Student: How can a binder cover exposed aromatic rings and a proline while accommodating the charged side chains around them? That is the problem on this bacterial DUF4065 domain-containing protein.

Target: MASVFDVSNYILQLSNSIDSNERDLISNLKLQKLLYYCYGFSLVLLKKKLFNDDKIKAWPLGPVCPKVYNKYKKYESNPIPIEDIINSKLKLSGKEKELINEVYSIYGQFSAWKLKDMTHQESPWKNTKRNYAISDEEMKNFFITRLQ

Starting minibinder: MTFKEFLRKMLEEKDEEGSLFDQILWAFGYGPKGIDNLSKEERKESGEELKEFLKDEFDNEEDFEEFSEFIDKIENLESPEEVLELLVELAEE

The predicted pose of the binder on its target:
Amino acid sequence: MASVFDVSNYILQLSNSIDSNERDLISNLKLQKLLYYCYGFSLVLLKKKLFNDDKIKAWPLGPVCPKVYNKYKKYESNPIPIEDIINSKLKLSGKEKELINEVYSIYGQFSAWKLKDMTHQESPWKNTKRNYAISDEEMKNFFITRLQ
Amino acid sequence: MTFKEFLRKMLEEKDEEGSLFDQILWAFGYGPKGIDNLSKEERKESGEELKEFLKDEFDNEEDFEEFSEFIDKIENLESPEEVLELLVELAEE
């Protein structure tokens, strides 16, 4: 099973390798939202947890993985530096990478604040008591409706 | 919880797990400069969202009103240090 840090590092590597006008700046907040969408889609598309070494909690700014937040909070609202992760080997399967690529292509175009607003309108965050973990059941119920 | 319990939680939770203090500061965009820095109007909106987010955590309207006044005060502060000073002052009363 992948680590939440393997997924985080892959997302950050994608932001560095994608040649587009809006792709280069991944803050802690944006990383959290992308992790949330990757995890939610993994439950319905891969039928498995993408990671289990962190929780996704309902915070004021939307869904957040607290361990990842703590790792990157020192950069505050600034882009997360990528020099430490650009050469990292990641324990991700081909199907997991394909999932993350697709989520990034769809959701990576939005700002961190737009993604936060989107999660505030979605049942998983809305139905979870503050600072509690969002259940896989809540996520499955929502993300199944997001498949085409 | 009471407002006093809220203040104690803000002061006593460890940073390692994304403390309530961290969550509130993050919602107000405290930091040097970044892509998600908040305008004065956006900070006011975050304050109202925080009030709604935590409304049901307070035992009664009086504790929630004290919390709301605290949020209104920190909306105008300029640093995490000023927020911490306010927390200490309020907790000692």

Tutor: Structures and binding changes alike are computed here, not measured in a laboratory.

Student: The first trial changes binder Glu17 to His and Gln23 to Phe. Glu17 grazes the target; Gln23 lies against target Trp59 and Pro60 and hydrogen-bonds to Asn131. Is the pair tolerated without loss of affinity?

Tutor: No, predicted affinity falls sharply. No reliable pose emerges to show which change is responsible.

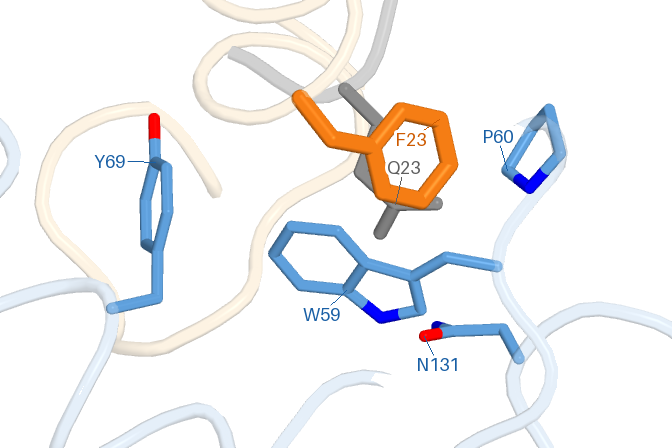
Gln23 to Phe near target Trp59, Pro60 and Asn131, with the old side chain gray, the new orange and target residues blue. Dashes in these pictures mark polar contacts in a single prediction; a bond that most other predictions lack is treated as absent in the text.

Student: Next come Ala27 to Phe, Leu38 to Arg, Leu50 to His and Phe53 to Gln. The first three touch target Leu61, Trp113 and Pro60 respectively; Phe53 meets target Trp59, Pro60, Trp125 and Arg130. The predicted consequence?

Tutor: Decline. Gln53 hydrogen-bonds to the target's Pro60 backbone but leaves Trp59 and Arg130, and binder Glu57 loses its salt bridge. Lost aromatic packing may contribute.

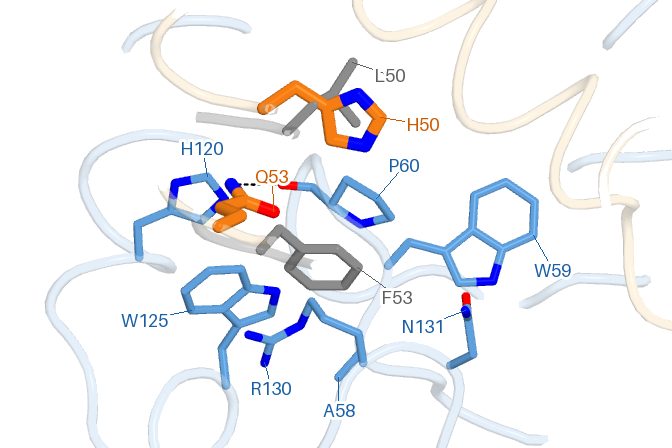
Phe53 to Gln and Leu50 to His near target Trp59, Pro60, Trp125 and Arg130.

Student: Binder loop residue Asn37 has no steady partner. How does Asn37 to Leu affect the bound state?

Tutor: Its modelled stability is essentially unaltered. Leucine finds no partner either.

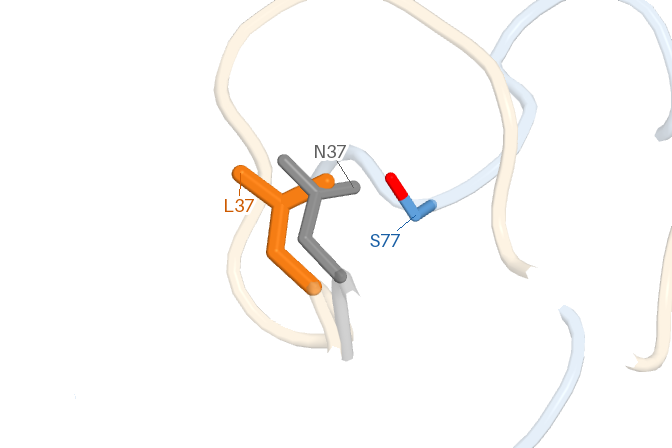
Asn37 to Leu near target Ser77.

Student: Binder Gly29, in a loop, also lacks steady contacts. Can I order Gly29 to Gln without losing binding?

Tutor: Yes, binding is predicted to improve, and this becomes the parent sequence. Glutamine only brushes the target, but binder Asp36 gains a backbone hydrogen bond with target Ser77, suggesting a better-seated loop.

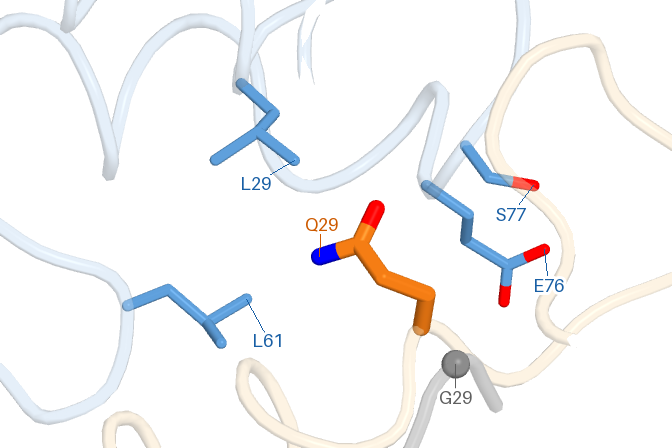
Gly29 to Gln near target Leu29, Leu61, Glu76 and Ser77.

Student: Binder Asp36 hydrogen-bonds to target Ser27 as well as Ser77. Is Asp36 to Ile tolerated?

Tutor: Yes, with predicted affinity about unchanged. Isoleucine loses both contacts, but new hydrogen bonds from binder Gln29 and Tyr30 to target Ser77 may compensate.

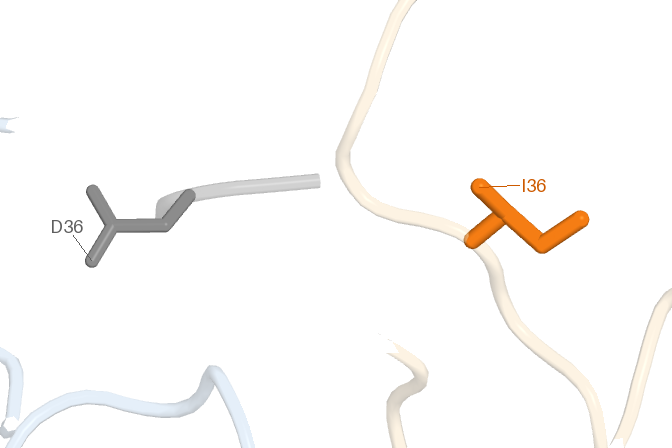
Asp36 to Ile, with the old binder laid onto the new pose.

Student: Binder Gly18 skims target Trp59 and Asn131. Describe the predicted consequence of Gly18 to Ile.

Tutor: Decline. It is steep, with no dependable pose. Perhaps this loop needs glycine's small size or backbone freedom.

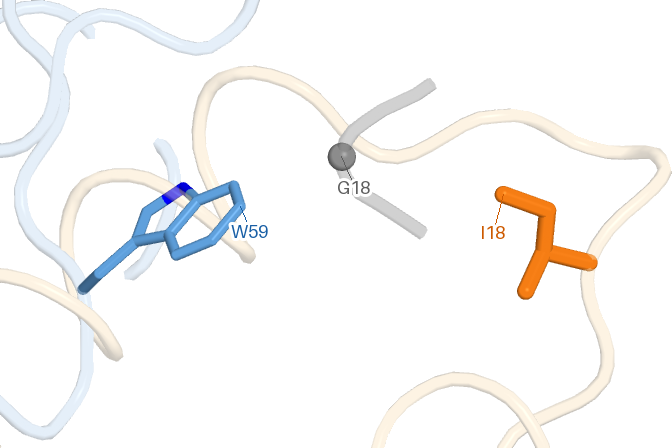
Gly18 to Ile near target Trp59, laid onto the earlier design's pose.

Student: Binder Glu48, on helix 3, makes no lasting contact. How would you characterise the impact of Glu48 to Lys?

Tutor: The modelled bound state is about as stable, probably because lysine also stays clear of the target.

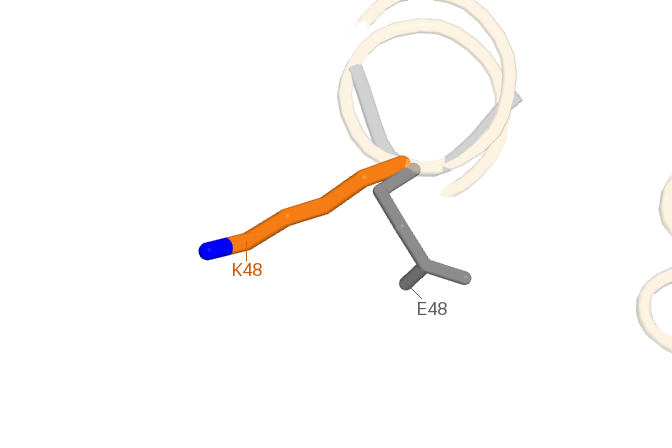
Glu48 to Lys, with no target residue nearby.

Student: Binder Leu50 rests on target Pro60. Can I safely order Leu50 to His alone?

Tutor: No, binding is expected to drop. Histidine still reaches the proline, but its polar ring probably suits that nonpolar surface less well.

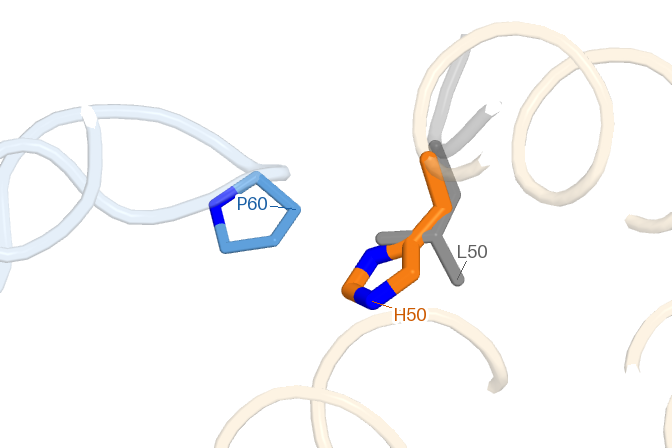
Leu50 to His beside target Pro60.

Student: Binder Trp26, on helix 2, sits among target Asn28, Leu29, Gln32, Trp59, Leu61 and Tyr69. Is Trp26 to Phe tolerated?

Tutor: Yes, and predicted affinity even improves, so it joins the parent sequence. Phenylalanine trades target Leu61 for Val64, and the following binder loop gains hydrogen bonds to target Ser77 and Asn78. The smaller ring may fit more comfortably.

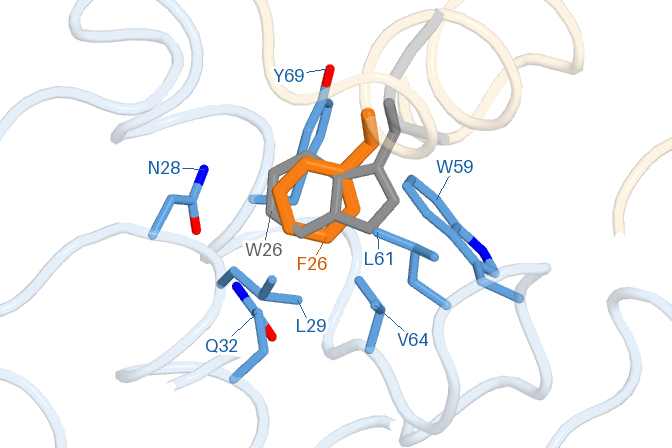
Trp26 to Phe among target Leu29, Trp59, Leu61, Val64 and Tyr69.

Student: Now take Glu17 to Asp, Lys33 to Arg, Asp36 to Leu and Asn37 to Lys. Glu17 contacts target Pro66, Lys67 and Asn70, Asp36 bonds to target Ser27, and the others make glancing contact. A verdict on the prediction?

Tutor: Decline. It is large. The shorter Asp17 keeps only target Asn70, Arg33 and Leu36 lack partners, and Lys37 bonds to target Asn78. The loop's newly gained backbone bonds vanish, which may matter, but no change is isolated.

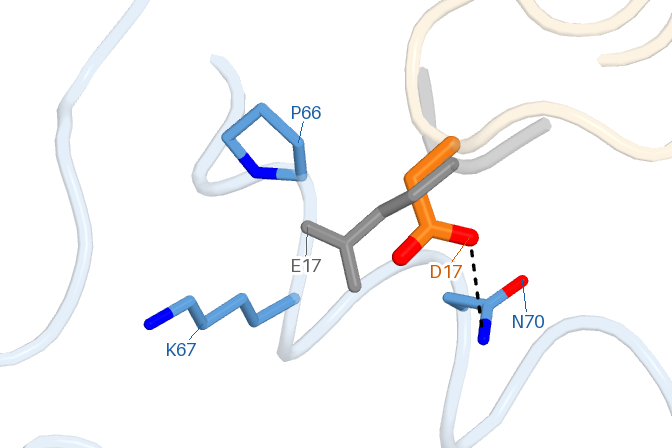
Glu17 to Asp near target Pro66, Lys67 and Asn70.

Student: Consider Tyr30 to Leu, Asp36 to Ser, Leu54 to Phe and Val88 to Lys. Tyr30 and Asp36 bond to target Ser77 and Ser27 respectively, Leu54 grazes target Arg130, and Val88 has no partner. What happens to the bound state?

Tutor: It is predicted to be stabilised, and all four enter the parent sequence. Ser36 hydrogen-bonds to target Glu76 and Ser77, and Phe54 lies against target Arg130; Leu30 makes little contact and Lys88 none. Either the rearranged loop or the aromatic-arginine pairing could help.

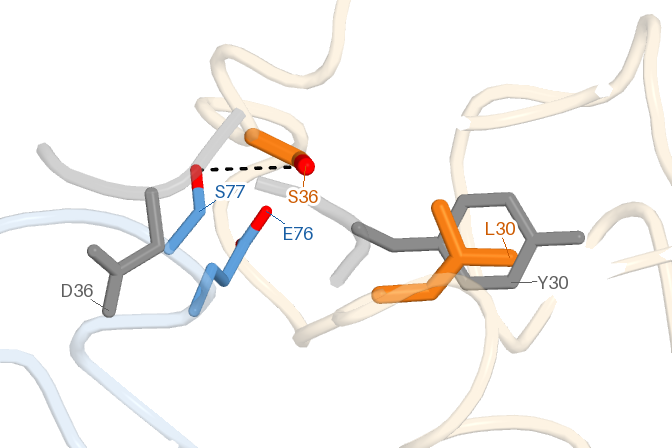
Asp36 to Ser and Tyr30 to Leu near target Glu76 and Ser77, with the old binder laid onto the new pose.

Student: Binder Glu17 now forms a salt bridge with target Lys67, while binder Phe53 spans target Ala58, Trp59, Pro60, Trp125 and Arg130. Can I order Glu17 to Asp with Phe53 to Ile without worry?

Tutor: No, predicted binding drops greatly. Asp17 loses the bridge, and Ile53 misses target Ala58 and Trp59. Both may lack reach, though their effects cannot be separated.

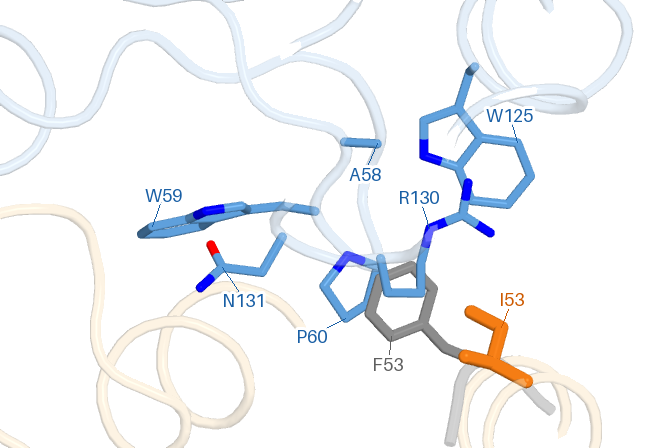
Phe53 to Ile near target Trp59, Pro60, Trp125 and Arg130.

Student: Binder Glu42, on helix 3, leans on target Trp113. Is Glu42 to Lys tolerated?

Tutor: Yes, predicted affinity holds, and the parent sequence stays. Lysine leans on the same ring.

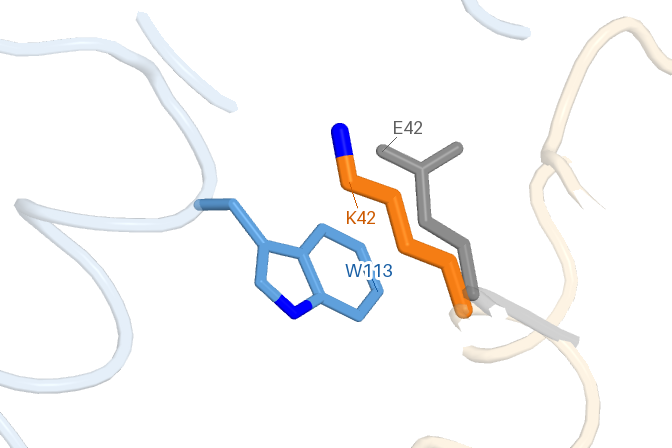
Glu42 to Lys beside target Trp113.

Student: And Glu42 to Met, at that same contact: the predicted consequence?

Tutor: None. Methionine also meets target Trp113, suggesting that charge matters little there.

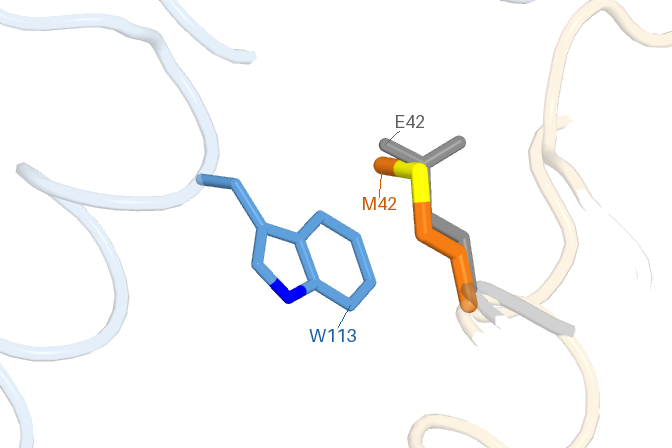
Glu42 to Met beside target Trp113.

Student: Next are Glu17 to Val, Leu25 to Thr, Phe26 to Leu and Glu49 to Lys. Glu17 pairs with target Lys67, Leu25 brushes target Tyr69, Phe26 fills its pocket, and Glu49 bridges to target Lys116 near Asp117. How does the bound state respond?

Tutor: It is predicted to be strongly destabilised. Both salt bridges disappear, Thr25 remains marginal, and Leu26 retains only target Trp59 and Tyr69. An underfilled pocket is one possible cause.

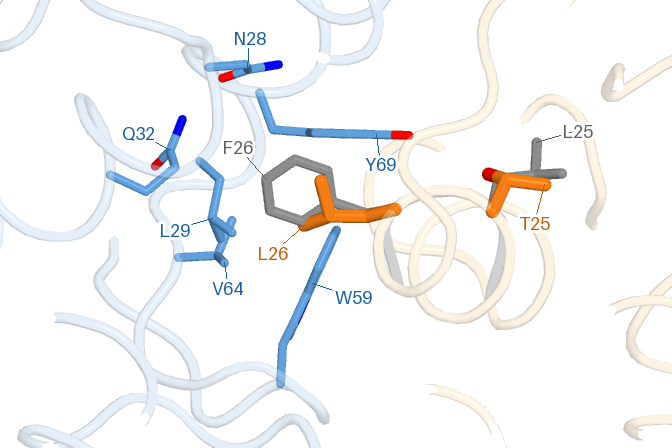
Phe26 to Leu and Leu25 to Thr near target Leu29, Trp59, Val64 and Tyr69.

Student: Can I order Glu42 to Lys with Glu49 to Ala, given those glutamates' respective contacts with target Trp113 and Lys116?

Tutor: Yes, binding is expected to improve, and both enter the parent sequence. Lys42 keeps its contact; Ala49 just reaches target Pro60 and Leu61. Since Lys42 alone makes no difference, Ala49 probably drives the gain. Relieving repulsion from target Asp117 may outweigh the lost salt bridge.

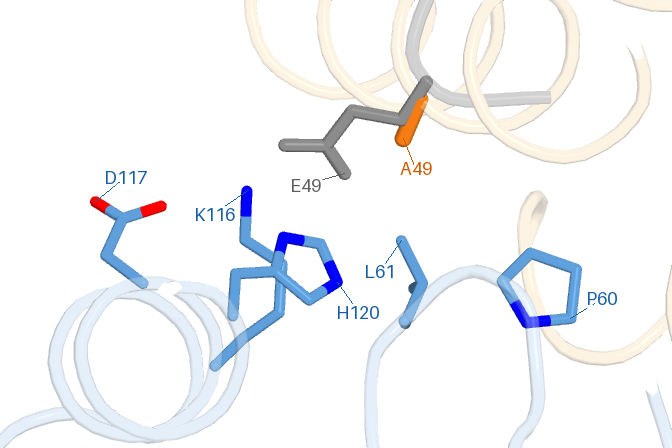
Glu49 to Ala near target Pro60, Leu61, Lys116 and Asp117.

Student: Take Gln29 to Lys, Ile35 to Glu, Lys42 to Glu and Ala49 to Asp. On the target, the old residues respectively meet Ser77, Glu76 and Asn78, Trp113, and, faintly, Pro60 and Leu61. Is this tolerated?

Tutor: No, much predicted affinity is lost. Lys29 and Glu42 add contacts and Asp49 bridges to target Lys116, but Glu35 loses its bond to target Asn78. Placing acids near target Glu76 and Asp117 might be the cost.

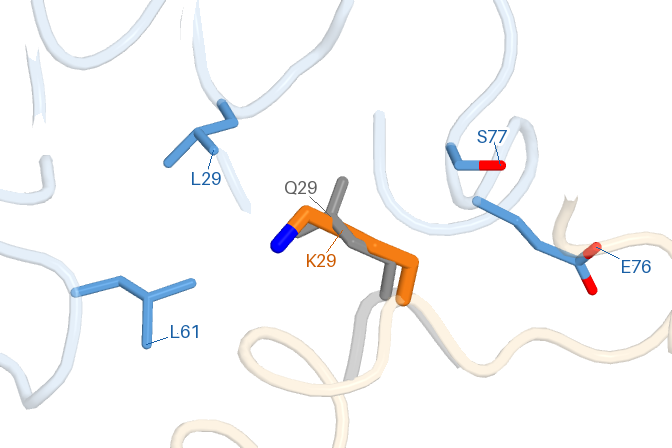
Gln29 to Lys near target Leu29, Glu76 and Ser77.

Student: Binder Ser46 lightly touches target Leu61 and Trp113. A verdict on the predicted effect of Ser46 to Leu?

Tutor: Decline. Leucine settles against target Trp113, but binder Gly18, Ala27 and Asn37 lose contacts while others gain them. Its bulk may shift the binder.

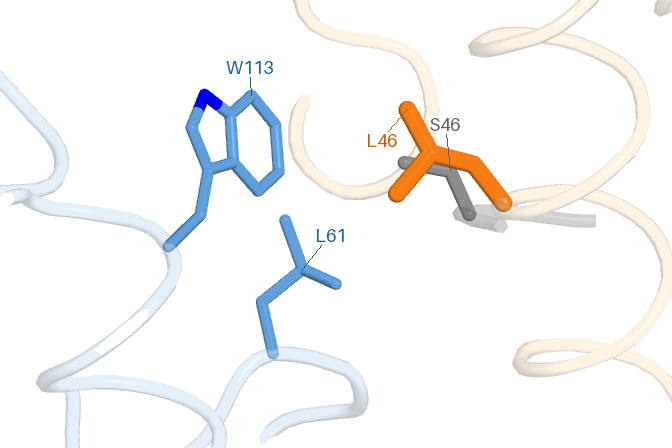
Ser46 to Leu near target Leu61 and Trp113.

Student: Which design comes out best overall?

Tutor: The one carrying Phe26, Gln29, Leu30, Ser36, Lys42, Ala49, Phe54 and Lys88, predicted to bind far better than the start: MTFKEFLRKMLEEKDEEGSLFDQILFAFQLGPKGISNLSKEKRKESGEALKEFFKDEFDNEEDFEEFSEFIDKIENLESPEEVLELLKELAEE

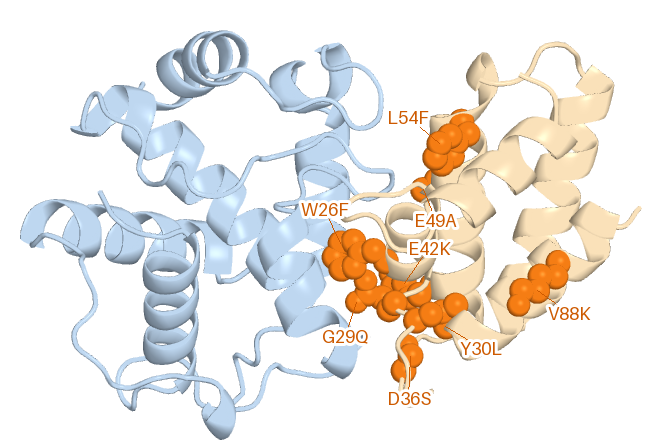
The final complex, with the target pale blue, the binder pale orange and side chains that differ from the start as orange spheres.

Student: So what does this target want from a binder?

Tutor: The predictions favor a nonpolar core around target Trp59 and Pro60: phenylalanine at binder positions 26 and 53, and leucine at 50. Around it, the backbone of binder residues 33 to 37 hydrogen-bonds to target Glu76, Ser77 and Asn78. Binder Glu17 pairs with target Lys67, and binder Phe54 and Glu57 meet target Arg130.

On the binder, they also favor glycine at 18, glutamine at 29 and a small, neutral residue at 49, while 42 and 48 tolerate charge reversal. They argue against bulk at 18 or 46 and histidine at 50, and, less certainly because those changes come in groups, against shortening Glu17 or removing the rings at 26 and 53.